# Reading a nanobody interface, residue by residue

Our starting design is a nanobody modelled against 5-formyltetrahydrofolate cyclo-ligase from Brevibacterium.

Target: MRPAAVVGYAALPGEPSLDAALRMLLRTQTPVLLPATRKGEPLQLGQVTGPLDDLPRGTWDIREPADPLPAPEALGQVPDADAAGDGETILVLVPGLSYDTRGIRLGNGGGFYDRTFGPQGQFADGPLERLRARLRFVGVCWDEERTDGLPRAAWDLTVRAVLTETGTHLVSSDT

Starting nanobody: DVQLQASGGGSVQAGGSLRLSCVASQNIDDGYVMGWYRQVPGSQRERVALIFNKFTIYAGSVEGRFTISRDNAKNSIYLQMNNLKPEDSAVYYCRAMDGGDYWGQGTQVTVSS

Predicted starting complex, target first:
């Protein structure tokens, strides 16, 4: 899969680090965006244009982009697929404390991804349908953090696949 | 900021029990994901148990032996540890998350053969 851009994250303690993958994407000129968070608000996103280690640190001492924008604006700047490839999708890597076999996520209680990308989030509006259709959500956790039967709420973002240190695990979206 | 105070550690023979407590400085409600983690010197901190609302998740190595619980009236979570094994010896830390990430100071658990 060759996405037009990847939305990653700067790991909290105990989360799988994406740094090696993000550095490879930057070397191959795939746009990388990272979130910036404020309690109670949707994510903002900013494109990474320099070394990851030079990024400023936000509220939780987590690396954040220098000039974040609202997520629809930031993602709206990602070019459509061009003559060089099939970069039609935008991959969104979503950290979670746990994921279950249905793609249900236990987040950290902040609600940032749900308010941004969930079914009642910023991309639920009809004018954003084309941009929303480009997004593919992949959960990220350690393999041992996959579990059975997480509680489901109507506003929660769900994912269609979970990436762990052991590989990619496809999930069912009908449950 | 939420401040967490963990207690209840100690020394116990294998097969014994201990109960850890963690008191928060503020009301902890259903919006918090709370948990216990443990660390032995030279290793990374590992997840032991999580509680969110009424839902609980356990590490495989402790499932069936440990129980996490929450008492919102006392702003506290607990870890009941039964049938303790020497490999359970560690510093145990409590953690609270509401979008923020808060850690308590650890409490030592030592299980002797």
């Amino acid at each position: 899969m060759r996405p037009a851009a990847v939305v990653g994250y700067a790991a909290l303690p105990g989360e799988p680090s994406l740094d090696a993958a993000l550095r490879m994407l930057l070397r191959t000129q795939t746009p990388v965006l990272l979130p910036a968070t404020r309690k109670g608000e949707p994510l903002q996103l900013g494109q990474v244009t320099g070394p990851l280690d030079d990024l400023p640190r936000g509220t939780w001492d987590i690396r954040e982009p220098a000039d974040p924008l609202p997520a629809p604006e930031a993602l709206g700047q990602v070019p459509d697929a061009d003559a060089a490839g099939d970069g039609e999708t935008i991959l969104v890597l979503v950290p979670g404390l746990s994921y279950d076999t249905r793609g249900i996520r236990l987040g950290n209680g902040g609600g940032f991804y749900d308010r941004t990308f969930g079914p009642q989030g910023q991309f639920a509006d009809g004018p954003l349908e084309r941009l929303r259709a480009r997004l593919r959500f992949v959960g990220v956790c350690w393999d041992e953090e996959r579990t059975d039967g997480l509680p489901r709420a109507a506003w929660d973002l769900t994912v269609r696949a979970v990436l762990t240190e052991t590989g990619t695990h496809l999930v069912s979206s009908d449950t | 900021d939420v401040q967490l105070q963990a207690s209840g550690g100690g020394s116990v023979q294998a097969g014994g029990s201990l109960r850890l407590s963690c008191v928060a400085s503020q009301n902890i409600d259903d919006g918090y994901v709370m948990g216990w983690y443990r660390q032995v010197p030279g290793s990374q901190r590992e997840r032991v148990a999580l509680i969110f609302n009424k839902f609980t998740i356990y590490a495989g190595s402790v499932e069936g032996r440990f129980t996490i619980s929450r008492d919102n009236a006392k702003n506290s979570i607990y870890l009941q540890m039964n049938n303790l094994k020497p490999e359970d010896s560690a510093v145990y830390y409590c953690r609270a998350m509401d979008g923020g990430d808060y850690w308590g100071q650890g409490t030592q658990v030592t299980v002797s053969s």

Numbering runs sequentially along each chain. The binder's CDR3 meets target loops at Pro13, Lys39 and Asn108, CDR1 rests on Leu97, and CDR2 covers Leu106 and Pro151. Its framework Arg47 hydrogen-bonds to target Ser98 and the Leu97 backbone.

Every structure and outcome here is computed, not measured. Each variant alters the current lead, initially this design.

## 1. Asp98Glu

Binder Asp98, in CDR3, forms a salt bridge with target Lys39. Is binding weaker or stronger with Asp98Glu?

Result: Far weaker, by prediction, with no reliable pose. The charge survives, so the extra methylene may misplace the carboxylate.

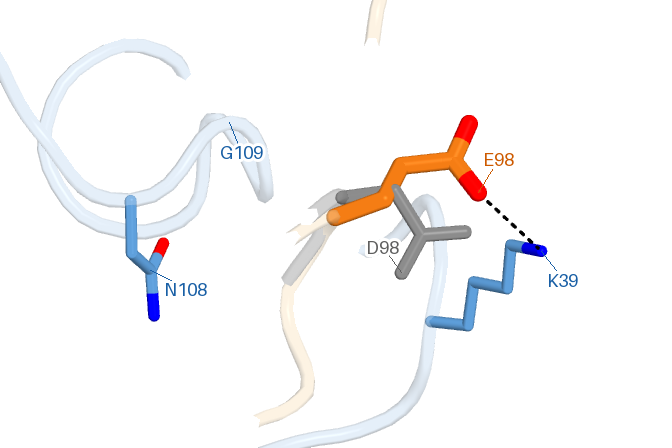
Asp98Glu, with the old side chain gray, the new one orange, and target Lys39, Asn108 and Gly109 blue. In every panel, a dashed line is a polar contact in that particular model; the text goes by what most predictions agree on, which may be fewer bonds.

## 2. Phe55Leu

In CDR2, Phe55 rests against target Pro151. Would the Phe55Leu variant bind more weakly than the current lead, or more strongly?

Result: Much more weakly, the prediction says, and no convincing placement emerges. In this design, the ring's broad contact with proline may help seat the loop.

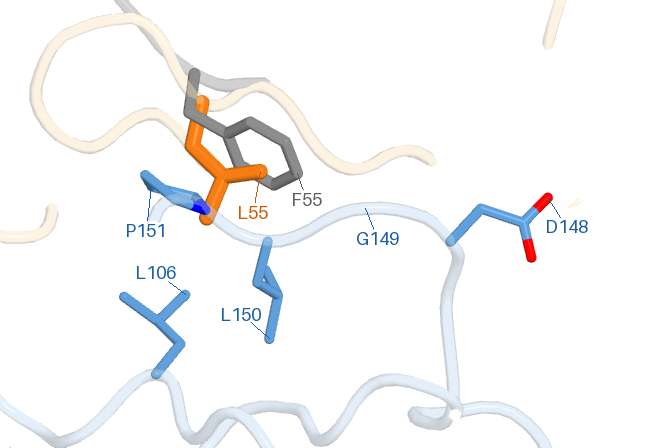
Phe55Leu, laid onto the earlier design's pose, near target Leu106, Leu150 and Pro151.

## 3. Gly31Asn

Gly31, in CDR1, grazes target Gly109. Frankly, is Gly31Asn bad news for binding?

Result: No, the predicted news is neutral, and the lead stays. Asparagine makes the same faint contact, suggesting room for a side chain but little to gain.

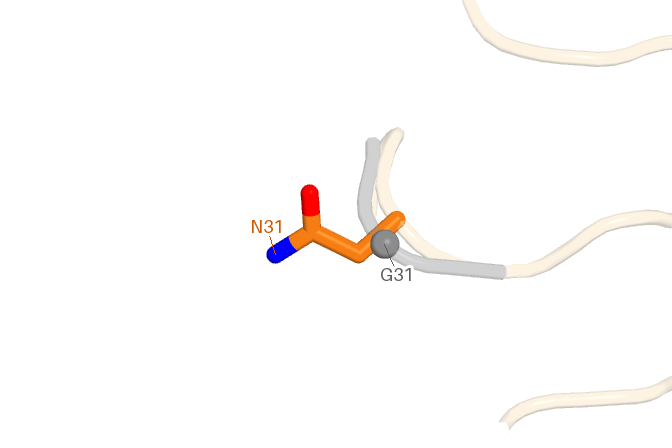
Gly31Asn, with no target residue close enough to draw.

## 4. Arg95Val

Arg95, in CDR3, hydrogen-bonds to the backbone of target Pro13. Should we expect Arg95Val to boost binding?

Result: No, expect a steep decline. The binder's position becomes uncertain, plausibly because valine's short side chain can neither reach that backbone nor donate a hydrogen bond.

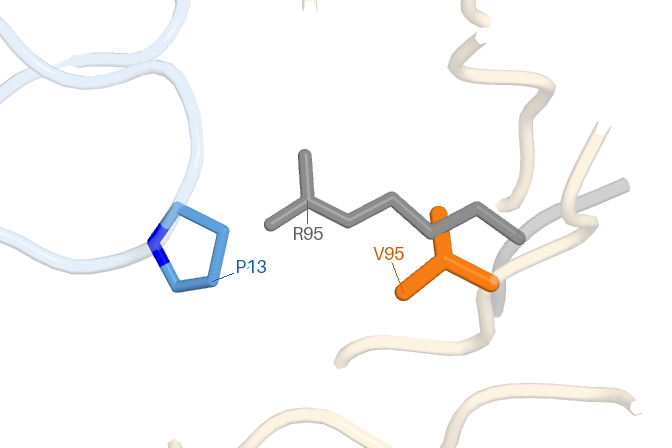
Arg95Val beside target Pro13.

## 5. Gly99Ala

Gly99, in CDR3, shares a backbone-to-backbone hydrogen bond with target Asn108. What does Gly99Ala do to the interaction?

Result: It greatly loosens the modelled interaction, leaving no trustworthy pose. Even a methyl group may crowd this close approach or disfavor the backbone shape it needs.

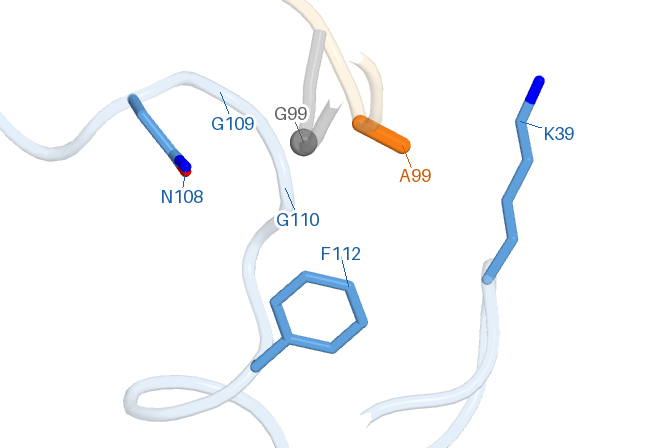
Gly99Ala near target Asn108, Gly109, Gly110 and Phe112.

## 6. Ile57Tyr

Ile57, in CDR2, brushes target Ser98, Leu106, Thr147 and Leu150. Could Ile57Tyr give the binder a tighter hold?

Result: No, a far looser hold is predicted, without a settled placement. Light contacts need not mean spare room, and tyrosine is probably too bulky here.

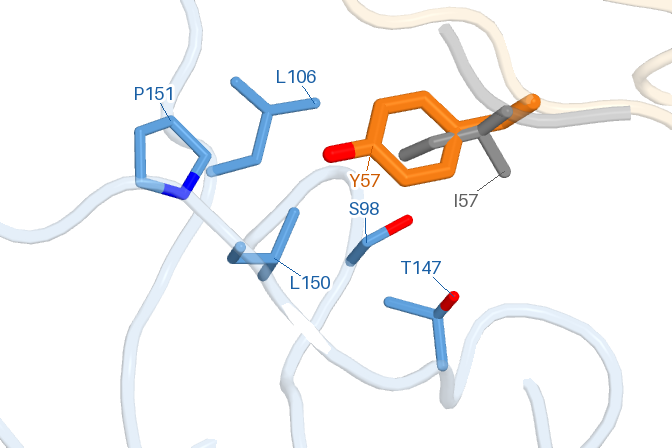
Ile57Tyr among target Ser98, Leu106, Thr147 and Leu150.

## 7. Gly100Tyr

Gly100, in CDR3, only just reaches target Trp60. Weaker or stronger: the binder with Gly100Tyr?

Result: Stronger, as computed, and this variant becomes the current lead. Tyr100 lies against target Lys39 and Trp60 and hydrogen-bonds to the Lys39 backbone. Its ring likely covers surface that glycine leaves exposed.

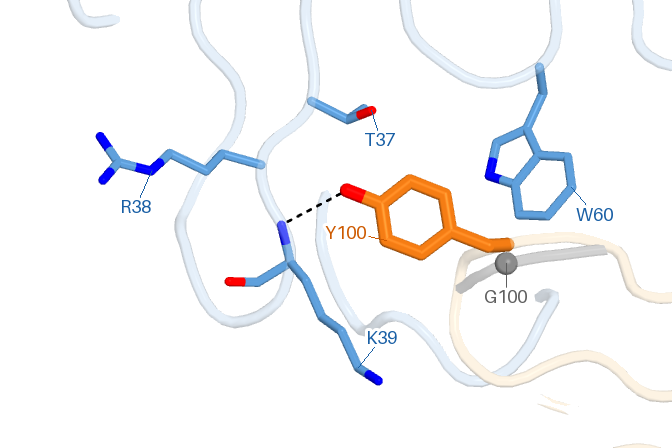
Gly100Tyr with target Thr37, Arg38, Lys39 and Trp60.

## 8. Asp98Val

With Tyr100 in place, binder Asp98 still pairs with target Lys39. Would Asp98Val weaken binding or strengthen it?

Result: Weaken it sharply, by prediction, with no dependable pose. Valine cannot form the salt bridge. Taken with glutamate's result, this suggests that both charge and length matter.

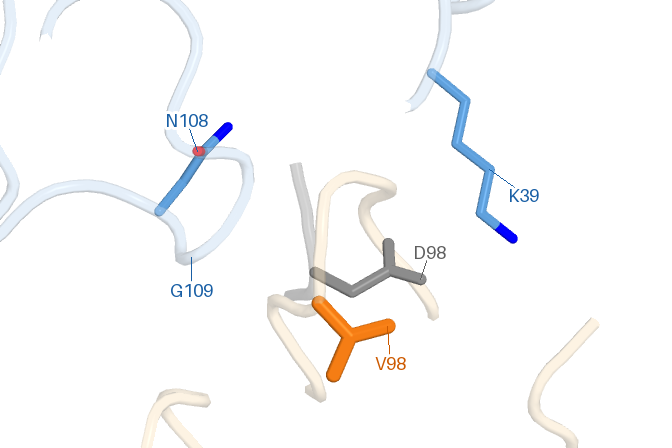
Asp98Val near target Lys39, Asn108 and Gly109.

## 9. Gly99Asn

The backbone of binder Gly99 remains hydrogen-bonded to target Asn108. Is Gly99Asn bad news?

Result: Yes, predicted binding suffers badly, and the arrangement is unresolved. A polar side chain apparently cannot make up for losing glycine's compactness and flexibility.

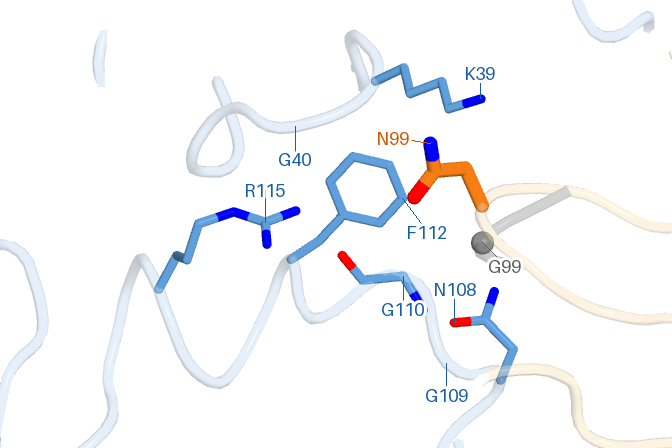
Gly99Asn near target Lys39, Asn108, Phe112 and Arg115.

## 10. Tyr102Ser

Tyr102, at the end of CDR3, lightly touches target Lys39. Should we expect a boost from Tyr102Ser?

Result: No, expect a decline. Serine keeps no consistent contact with the target. The small lost contact hardly explains this, though the ring may also support CDR3's shape.

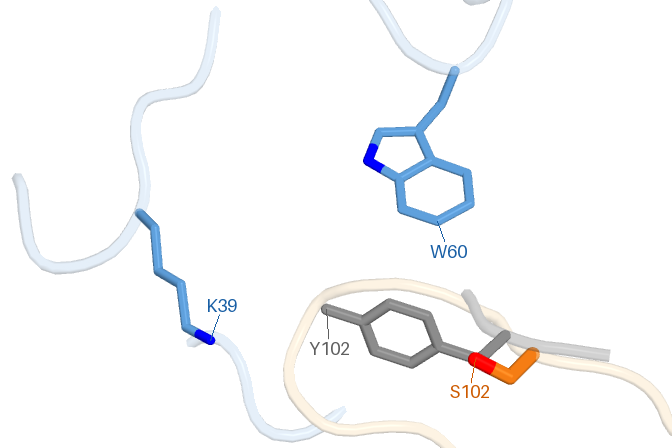
Tyr102Ser with target Lys39 and Trp60.

## 11. Leu50Ser

Leu50, in CDR2, nestles against target Leu97. What does Leu50Ser do to the interaction?

Result: It loosens the computed interaction severely, and no credible pose remains. Small, polar serine is presumably a poor partner for the target's hydrophobic leucine.

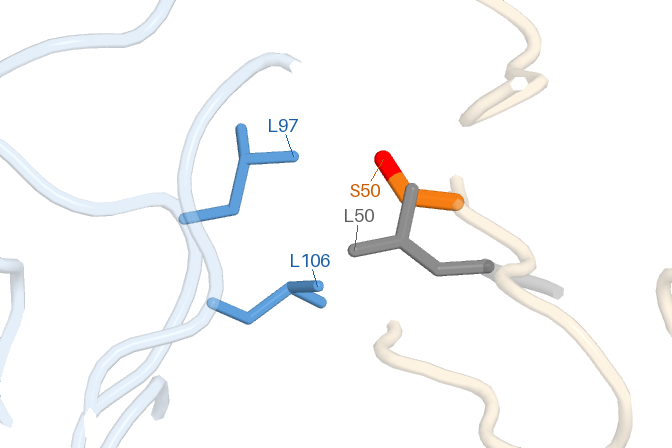
Leu50Ser beside target Leu97 and Leu106.

## 12. Gly99Arg

Binder Gly99 holds target Asn108 through backbone hydrogen bonding. Could Gly99Arg, adding a long, charged side chain, tighten the hold?

Result: No, the predicted hold is far looser and the placement unreliable. Alanine, asparagine and arginine all fare poorly, which points to a need for glycine itself.

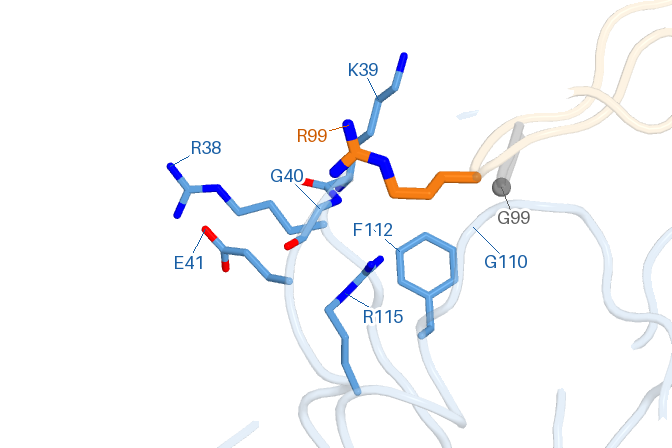
Gly99Arg, laid onto the earlier design's pose, near target Lys39, Glu41, Phe112 and Arg115.

## 13. Phe52Lys

Phe52, in CDR2, leans on target Leu106. Is binding weaker or stronger with Phe52Lys?

Result: Stronger in the model, so Lys52 joins Tyr100 in the current lead. Lysine still contacts Leu106, probably through its hydrocarbon stem. Elsewhere, binder Val33 gains contact with target Asn108. Tyr100 loses its hydrogen bond to target Lys39 but gains one to Thr37 and meets Phe112. The benefit may come from this resettling, since the charge has no evident partner.

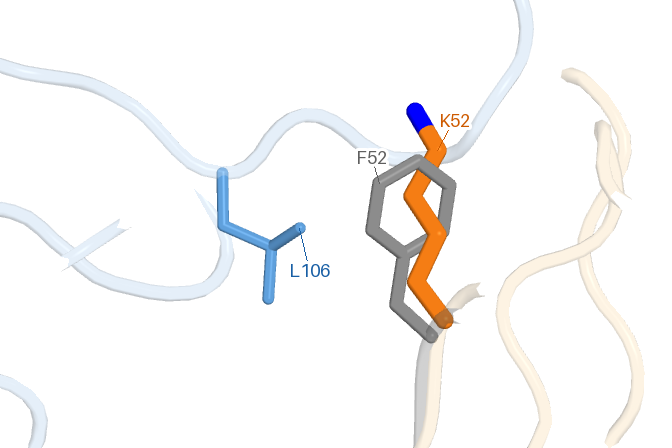
Phe52Lys beside target Leu106.

## 14. Leu50Val

Binder Leu50 still sits against target Leu97. Would Leu50Val bind more weakly than the new lead, or more strongly?

Result: More weakly, by prediction. Valine only skims target Leu97 and Leu106. It is hydrophobic but, like serine, seems too short to fill the space.

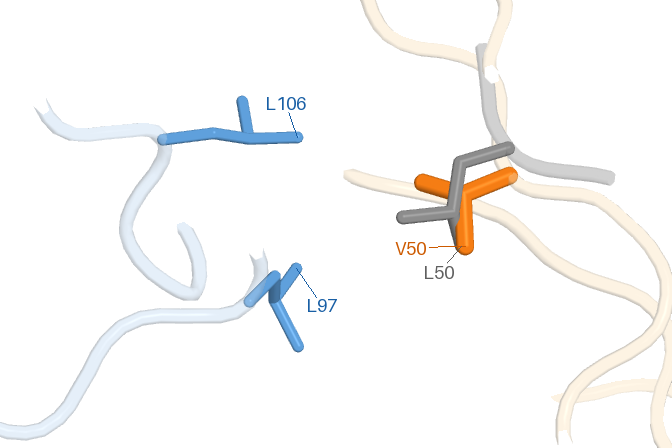
Leu50Val beside target Leu97 and Leu106.

## 15. Phe55Leu

Binder Phe55 now lies across target Gly149, Leu150 and Pro151. Could Phe55Leu give this lead a tighter hold?

Result: No, the predicted hold stays similar, and phenylalanine is kept. Leucine contacts target Leu106, Leu150 and Pro151. The same substitution is very costly in the starting design, so Tyr100, Lys52 or both may make the interface more forgiving.

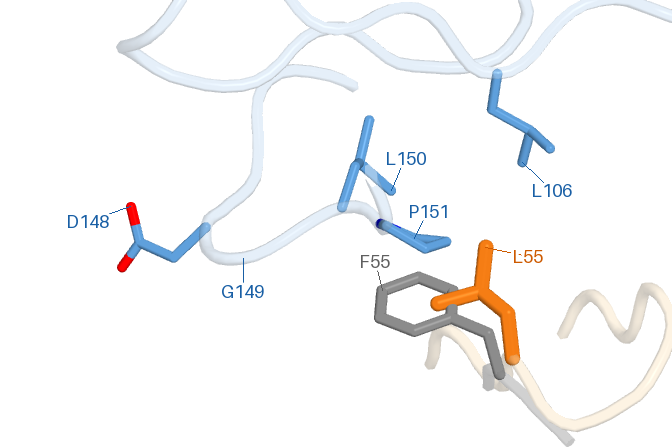
Phe55Leu near target Leu106, Gly149, Leu150 and Pro151.

## What this target wants

The best design combines Gly100Tyr and Phe52Lys. It is predicted to bind far better than the start, with moderate confidence in the modelled interface.

Final nanobody: DVQLQASGGGSVQAGGSLRLSCVASQNIDDGYVMGWYRQVPGSQRERVALIKNKFTIYAGSVEGRFTISRDNAKNSIYLQMNNLKPEDSAVYYCRAMDGYDYWGQGTQVTVSS

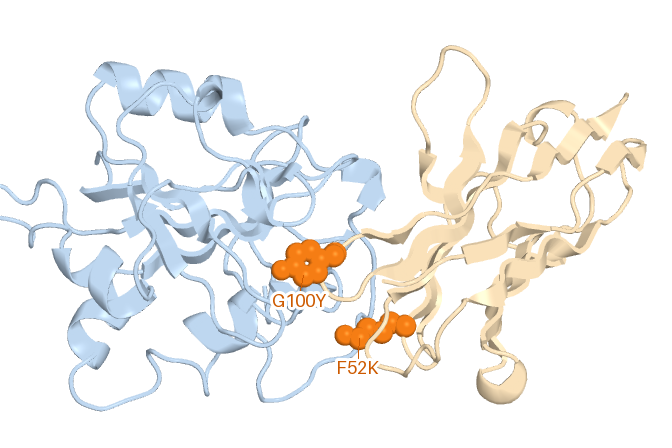
The final complex, with the target pale blue, the binder pale orange, and the side chains from Phe52Lys and Gly100Tyr as orange spheres.

In CDR3, the predictions favor a short acid at 98 for target Lys39, glycine at 99 against target Asn108, and tyrosine at 100 among target Thr37, Lys39, Thr59, Trp60 and Phe112. They also favor keeping Tyr102, which ends up against target Trp60, and Arg95, although its starting hydrogen bond is not among the final contacts.

In CDR2, they favor leucine's full reach at 50 for target Leu97, lysine over phenylalanine at 52 beside target Leu106, and a hydrophobic side chain at 55 for target Pro151, with phenylalanine the safer choice. Binder Val33, Arg47 and Met97 also gather around target Leu97, but no variant tests them.

The predictions argue against adding a side chain at binder position 99, lengthening or neutralizing 98, shortening 50, 95 or 102, or putting a bulky ring at 57. They also caution that a substitution's effect in one design may not carry over to the next.